Substitutions in a nanobody against a Pseudoalteromonas phage tail assembly protein

Target, a phage tail assembly protein from Pseudoalteromonas or possibly one domain of it: MSKPEFKTVKLETPIARGEKTIEEIQLRKPKAGELRGLSLSDLLNLDVNAVTALLPRISDPILTKHDIDDLELDNLVTLAGEAANFFVPKSLKV

Starting nanobody (VHH): QVQLVESGGGLVQAGGSLRLSCAASGSLSGFILIGWYRQAPGKQRELVAAISRYGKTFYADSVKGRFTLSRDNAKNTVYLQMNSLKPEDTAVYYCNVLKGEQYWGQGTQVTVSS

In silico complex, binder last:
């Protein structure tokens, strides 16, 4: 049995949510079934549509499609990159 | 772990060009993104351009069509070609690598005079 793999992502530009700000997002490693309908190639290349479909399923606090559509570019690129990193083969990592 | 050294900044007239270089020492194995941020006086640091490990590039709208980011994998170096420079491009430009953490260079000043 394995523990869920998480990555805590610090945001350079905090997200405003009502009176609170979100400065960190926790991303969970997706299970294979959660990738149905999504191209692994698209995710590895940070395709915006693929990332927008995946992030709500794996983020805590949950990022809705509206939240993602309103992200500053730096946040979108950072979150997309970290999400894609779950799928990089270990032979290509540190 | 990763050290970044920027070069190529300076003073240039509006309409001119500069090429920034970012040389990485240490291993880039496992990097997620490499790119450039800039910070003008009194403003927040903003992403200018980034490239993924698989070659996908991202550009801020304010620089699209004028700036081109490229990589030389053999030299562990990322370049930012900046054409048609405007006074509003004046800022300190920072190289950044996302690899587990974000690693920053010391910055290089770009000043565009009118």
């Amino acid at each position: 049995m394995s523990k869920p793999e998480f990555k805590t992502v610090k945001l350079e530009t905090p997200i405003a949510r009502g009176e609170k700000t979100i400065e960190e997002i926790q991303l969970r490693k997706p299970k294979a079934g959660e990738l149905r309908g999504l191209s692994l190639s698209d995710l590895l290349n940070l395709d915006v549509n693929a990332v927008t479909a995946l992030l709500p399923r794996i983020s805590d606090p949950i990022l809705t499609k509206h939240d993602i559509d309103d992200l500053e570019l730096d946040n979108l690129v950072t979150l997309a990159g970290e999400a894609a990193n779950f799928f990089v083969p270990k032979s290509l990592k540190v | 772990q990763v050290q970044l050294v920027e070069s190529g900044g300076g003073l240039v007239q509006a309409g001119g060009s500069l090429r920034l270089s970012c040389a990485a020492s240490g291993s880039l194995s496992g990097f997620i993104l490499i790119g450039w941020y800039r910070q003008a006086p009194g403003k927040q640091r903003e992403l200018v351009a980034a490239i993924s490990r698989y070659g996908k590039t991202f550009y801020a709208d304010s620089v699209k069509g004028r700036f081109t980011l490229s990589r030389d994998n053999a030299k562990n170096t990322v370049y930012l070609q900046m054409n048609s420079l405007k006074p509003e491009d004046t800022a300190v430009y920072y190289c950044n690598v996302l690899k587990g953490e974000q690693y920053w260079g010391q910055g290089t000043q770009v000043t565009v005079s009118s």

The site was largely helical. Binder Tyr54 in CDR2 lay against target Leu44 and Asn45, while binder Leu33, Leu47 and Phe58 covered a mostly hydrophobic patch formed by target Leu46, Leu73, Asp74 and Val77. Binder Ile32 and Leu98 met a helix face bearing target Gly81, Glu82 and Asn85, and binder Gly30 shared a backbone hydrogen bond with target Leu92.

All structures and binding effects described here were computed, and none was measured. Numbering is sequential along each chain rather than by an antibody scheme, and every substitution was made in the binder.

The first mutant carried Tyr54Ser, replacing the ring that rested on target Leu44 and Asn45. It ranked lower than the starting design. No reliable pose emerged, but serine was probably too short to cover the leucine.

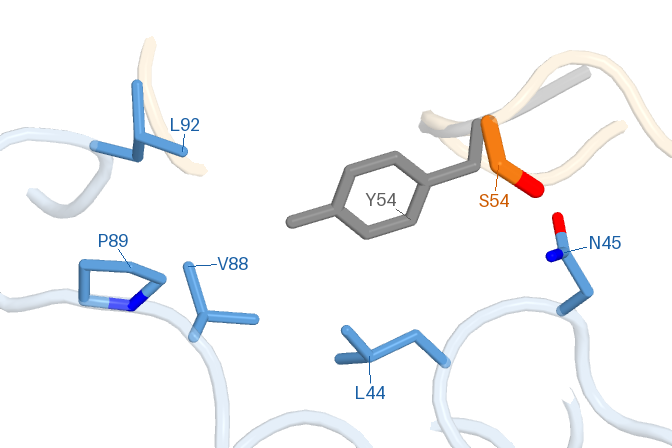
Tyr54Ser laid onto the earlier pose, with the old side chain gray, the new one orange and target residues, including Leu44 and Asn45, blue. In every panel, a dashed line is a polar contact in that particular model; the text goes by what most predictions agree on, which may be fewer bonds.

Ile32Ser changed the CDR1 residue that sat against target Gly81 and Asn85. This was expected to hurt, and the mutant could not be placed with confidence. Glycine leaves a shallow hollow on a helix, which a nonpolar side chain plausibly fills better than a small polar one.

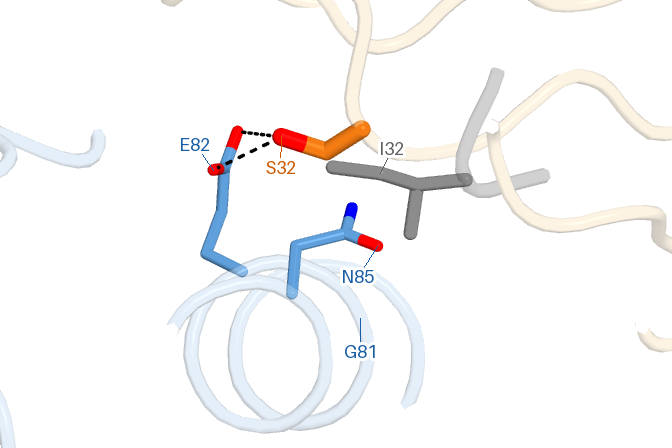
Ile32Ser beside target Gly81, Glu82 and Asn85.

Tyr54Val put a branched residue where tyrosine had touched target Leu44 and Asn45. The mutant ranked lower, and its pose was uncertain. Hydrophobic character alone apparently did not make up for the ring's reach.

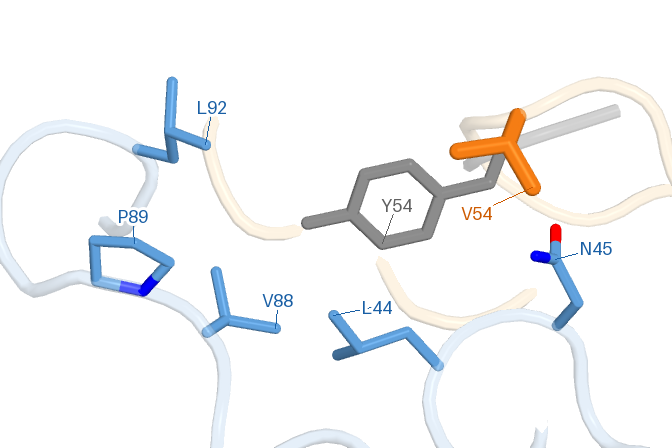
Tyr54Val overlaid on the earlier pose, near target Leu44 and Asn45.

Ile32Phe enlarged the residue facing target Gly81 and Asn85, and came with Tyr59Gln at a CDR2 position that only grazed target Leu73. Together they were expected to hurt. The modelled complex was unreliable. Phenylalanine may have crowded the helix, although its effect was not isolated.

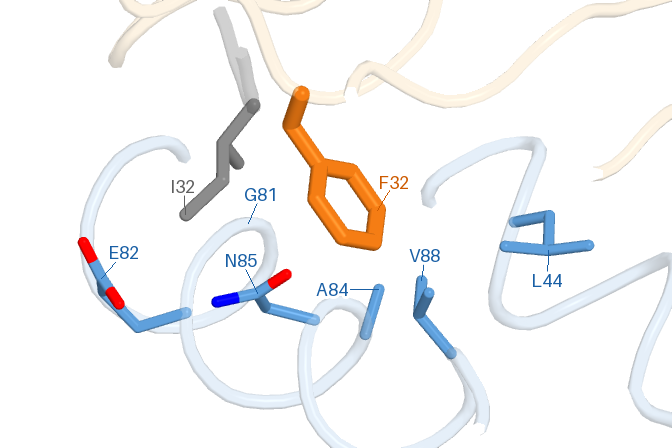
Ile32Phe near target Gly81, Ala84 and Asn85.

Ser29Pro in CDR1 and Ala50Met in CDR2 altered marginal contacts, the serine with target Leu92, Lys93 and Val94 and the alanine with target Val77. The pair ranked lower and gave no dependable pose. Proline could have restricted the loop, or methionine could have lacked room.

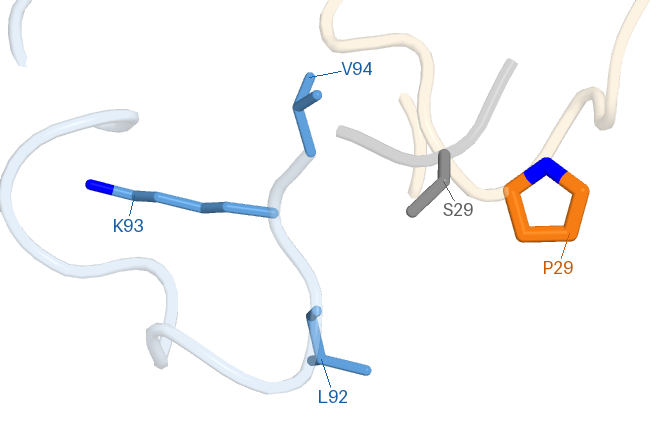
Ser29Pro on the earlier pose, beside target Leu92, Lys93 and Val94.

Tyr54Phe removed the hydroxyl from the ring on target Leu44 and Asn45, and Phe58Gly removed the CDR2 ring on target Leu46 and Val77. This mutant ranked lower, with its placement unresolved. Losing a whole ring seemed the likelier cause, but neither substitution was tried alone.

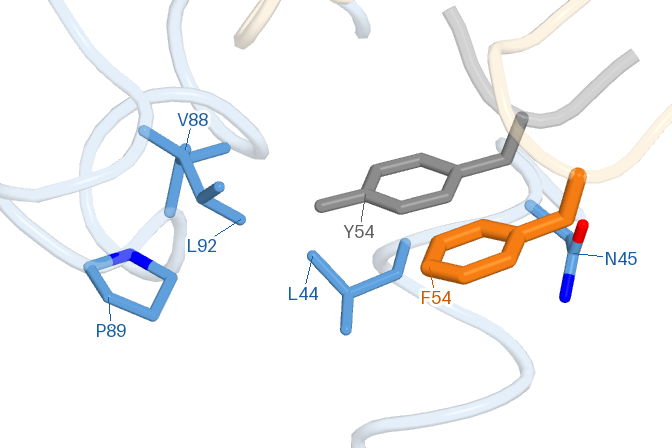
Tyr54Phe near target Leu44 and Asn45.

Ser29Leu changed the serine skimming target Leu92 through Val94, while Leu98Arg replaced the CDR3 leucine against target Glu82. The combination was expected to hurt. Arginine can pair with glutamate, but there was no trustworthy pose to show such a bridge or explain the loss.

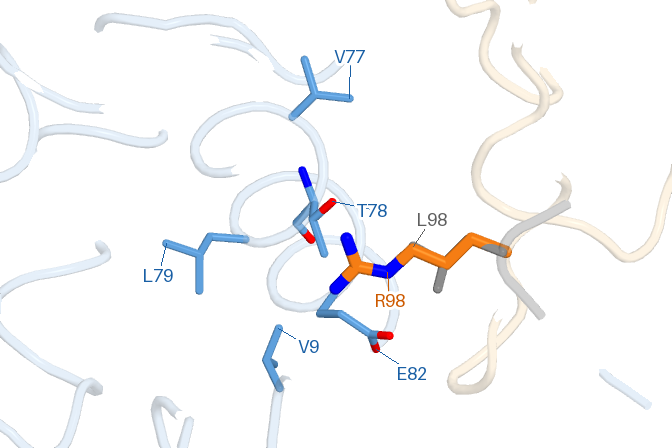
Leu98Arg laid onto the earlier pose, near target Thr78 and Glu82.

Ile32Val, again made in the starting design, trimmed the side chain on target Gly81 and Asn85. It ranked higher and became the best design so far. Valine kept both contacts and added target Ala84, although binder Gly30 lost its bond to target Leu92. Taken with the serine and phenylalanine mutants, this suggested that a compact nonpolar residue suited the helix.

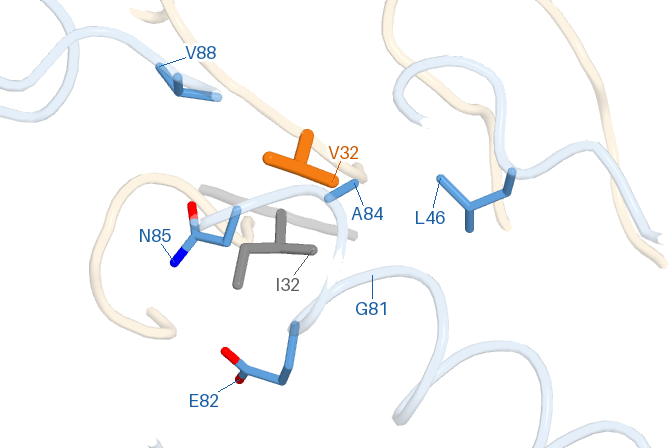
Ile32Val against target Gly81, Ala84 and Asn85.

Leu33Val shortened the CDR1 residue on target Leu46 and Val77, and Ser52Asp replaced a CDR2 serine hydrogen-bonded to target Asn45. The mutant ranked far lower than the Val32 design and had no reliable pose. A partly buried charge at position 52 may have been costly, though valine could also have contributed.

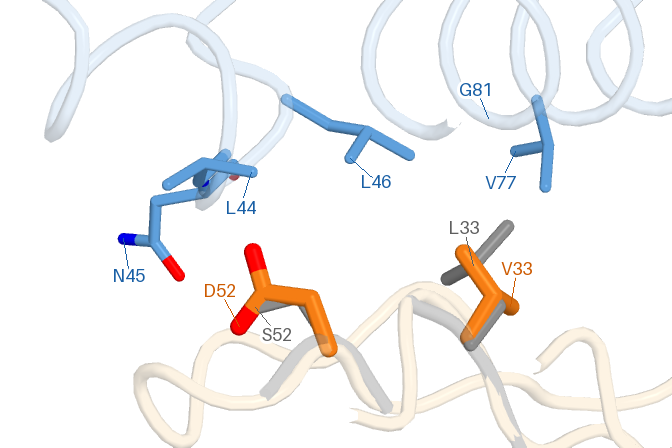
Ser52Asp and Leu33Val on the earlier pose, near target Asn45, Leu46 and Val77.

Ser52Ala removed the hydroxyl bonded to target Asn45. It was expected to help and was carried forward with Val32. Alanine nestled against target Asn45 and Leu46, and the backbones of binder Tyr54 and Gly55 gained hydrogen bonds to that asparagine. The smaller side chain probably let the loop settle around it.

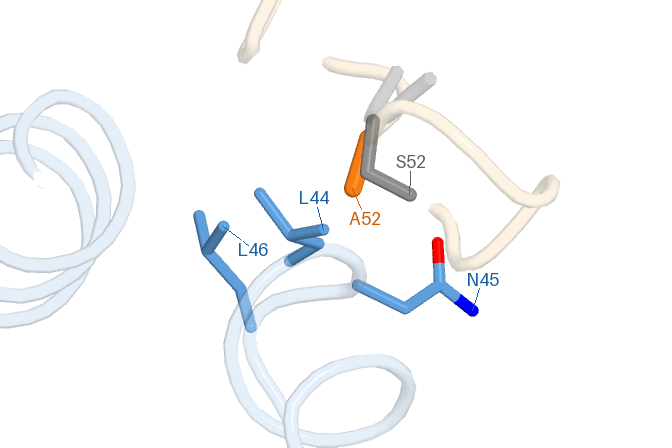
Ser52Ala beside target Leu44, Asn45 and Leu46.

Ala52Ile enlarged the residue on target Asn45 and Leu46, while Tyr54Trp enlarged the ring now spanning target Ser41, Leu44 and Asn45. The pair was expected to hurt greatly. No convincing complex emerged, and either bulky side chain could have pushed CDR2 away from the asparagine.

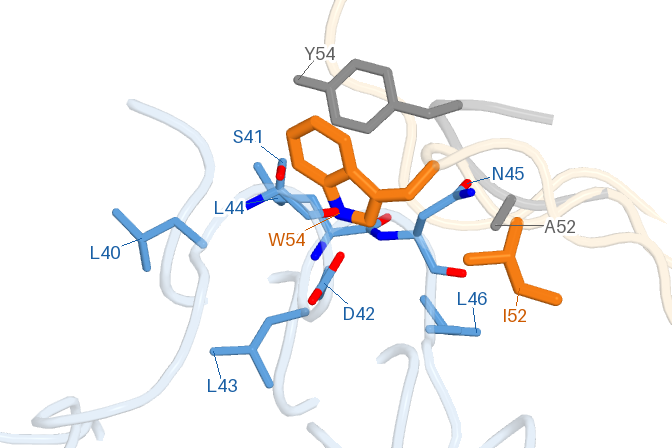
Tyr54Trp and Ala52Ile overlaid on the earlier pose, along target Leu40 through Leu46.

Tyr54Asn replaced that same ring, and Lys99Ser shortened a CDR3 residue lying against target Lys93. This mutant ranked far lower. Its pose was uncertain, but packing may have been lost in both loops at once.

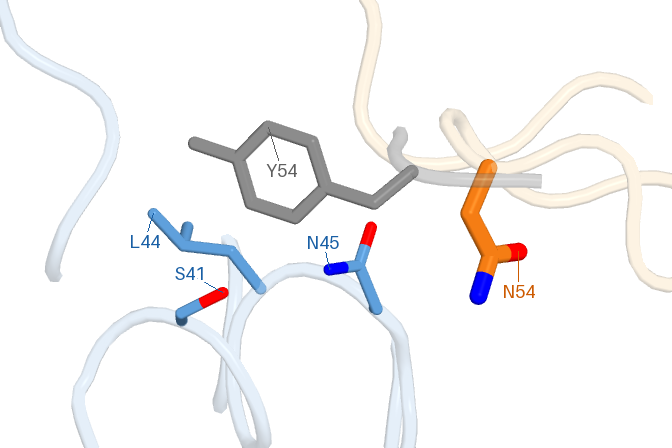
Tyr54Asn near target Ser41, Leu44 and Asn45.

Tyr54Glu put a charge where the ring met target Ser41, Leu44 and Asn45. It ranked lower. Glutamate still touched the latter two but lost target Ser41 and the backbone bond to target Asn45, and binder Ala52 left target Leu46. Tyrosine therefore seemed to help seat the surrounding loop.

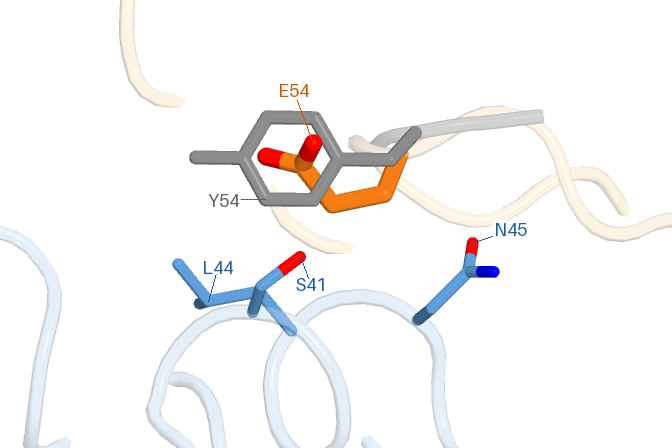
Tyr54Glu beside target Ser41, Leu44 and Asn45.

Leu33Val was next paired with Ile34His in CDR1. The leucine now rested on target Val77, while the isoleucine had no consistent target contact. The mutant ranked higher, and both substitutions joined the best design so far. Valine touched target Leu46 instead, and histidine made no lasting contact, so the contacts did not explain the gain or apportion it. Valine's acceptance here did hint that Ser52Asp had caused the earlier drop.

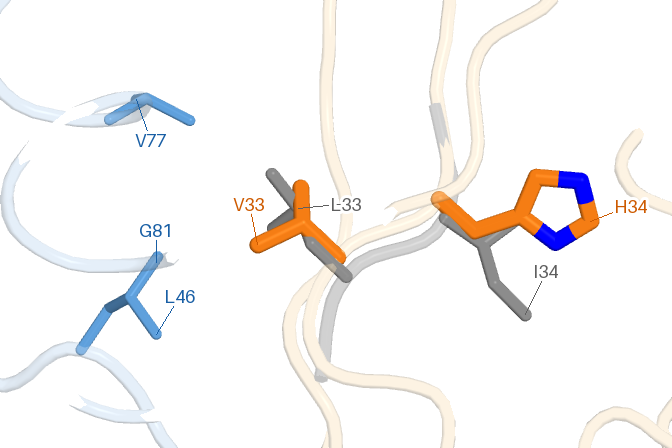
Leu33Val and Ile34His with target Leu46, Val77 and Gly81.

Gly100Asp changed a CDR3 glycine whose backbone hydrogen-bonded to target Asn85. It was expected to hurt. Aspartate only brushed that asparagine, and binder Arg53 lost target Leu44. New hydrogen bonds from binder Ser29 to target Leu92 and binder Lys99 to target Asn85 did not compensate, nor did binder Val33 reaching target Val77. Glycine may have allowed a backbone shape less accessible to aspartate.

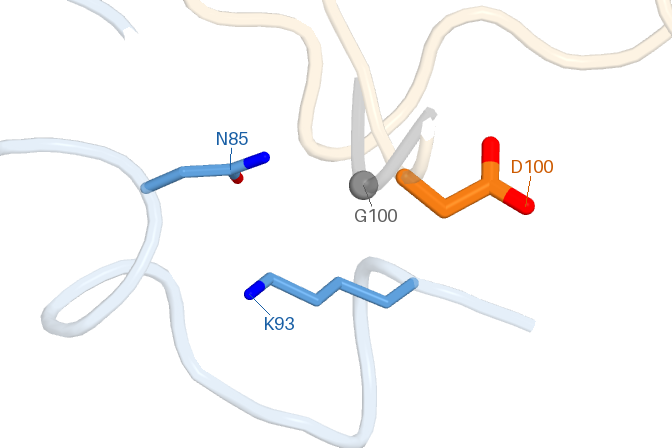
Gly100Asp near target Asn85 and Lys93.

Gly100Asp, at the same contact with target Asn85, was then combined with Gln102Ser, at a CDR3 residue that grazed target Glu82. The pair ranked lower. Aspartate lay against target Lys93, and serine had no regular contact. Backbone bonds formed from binder Gly30 to target Leu92 and binder Lys99 to target Asn85, but the glycine's bond and binder Arg53's contact were again lost, possibly explaining both results.

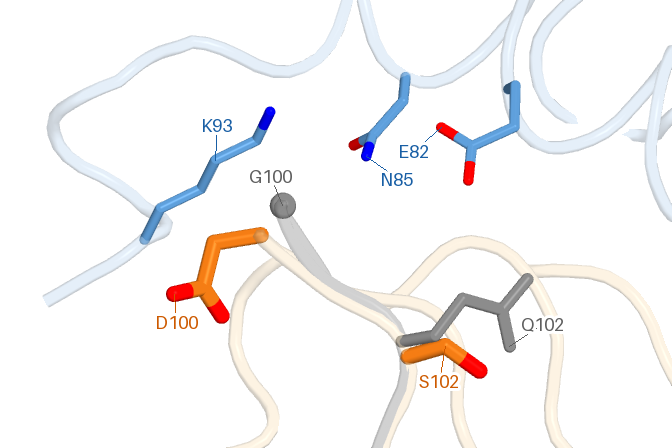
Gly100Asp and Gln102Ser with target Glu82, Asn85 and Lys93.

Tyr59Thr replaced the CDR2 ring at the edge of target Leu73. It ranked about the same and was not kept. Threonine touched the leucine just as lightly, suggesting that this position contributed little.

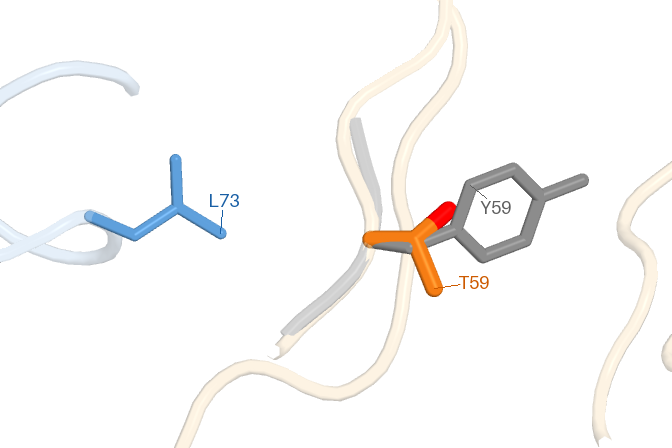
Tyr59Thr beside target Leu73.

The best design overall carried Ile32Val, Leu33Val, Ile34His and Ser52Ala. It ranked far higher than the start, with a confidently predicted interface.

Final nanobody: QVQLVESGGGLVQAGGSLRLSCAASGSLSGFVVHGWYRQAPGKQRELVAAIARYGKTFYADSVKGRFTLSRDNAKNTVYLQMNSLKPEDTAVYYCNVLKGEQYWGQGTQVTVSS

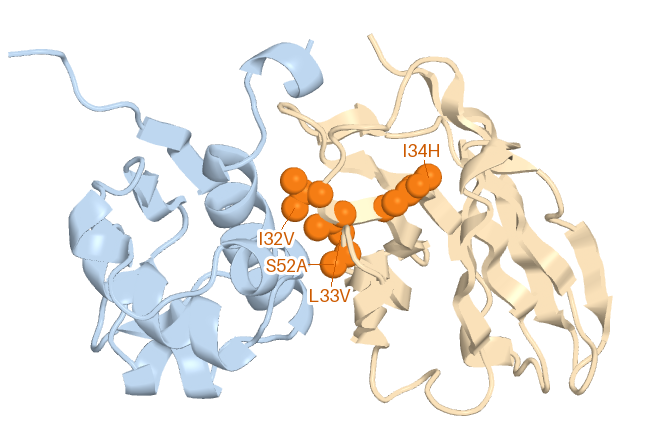
The final complex, with the target pale blue, the binder pale orange and side chains that differ from the start as orange spheres.

The predictions favored compact nonpolar residues where the binder approached closely: valine at 32 against target Gly81, Ala84 and Asn85, and alanine at 52 against target Asn45 and Leu46. Binder Val33 and His34 were favored as a pair. Tyrosine was preferred at 54, covering target Ser41 and Leu44 while the backbone of binder residues 54 to 56 bonded to target Asn45. Glycine was preferred at 100, with its backbone bonded to target Asn85.

The rest of the modelled interface was not tested by single substitutions. Hydrophobic binder Leu47 and Phe58 covered target Leu73 and Val77, binder Leu98 lay on the helix around target Glu82, and binder Lys99 met target Lys93 and Val94. In the binder's framework, Gln44 hydrogen-bonded to the backbone of target Glu12, and Arg45 formed a salt bridge with its side chain. The predictions argued against serine at 32, replacing tyrosine at 54, aspartate at 100 and, on the weaker evidence of paired substitutions, bulk at 32 and bulk or charge at 52.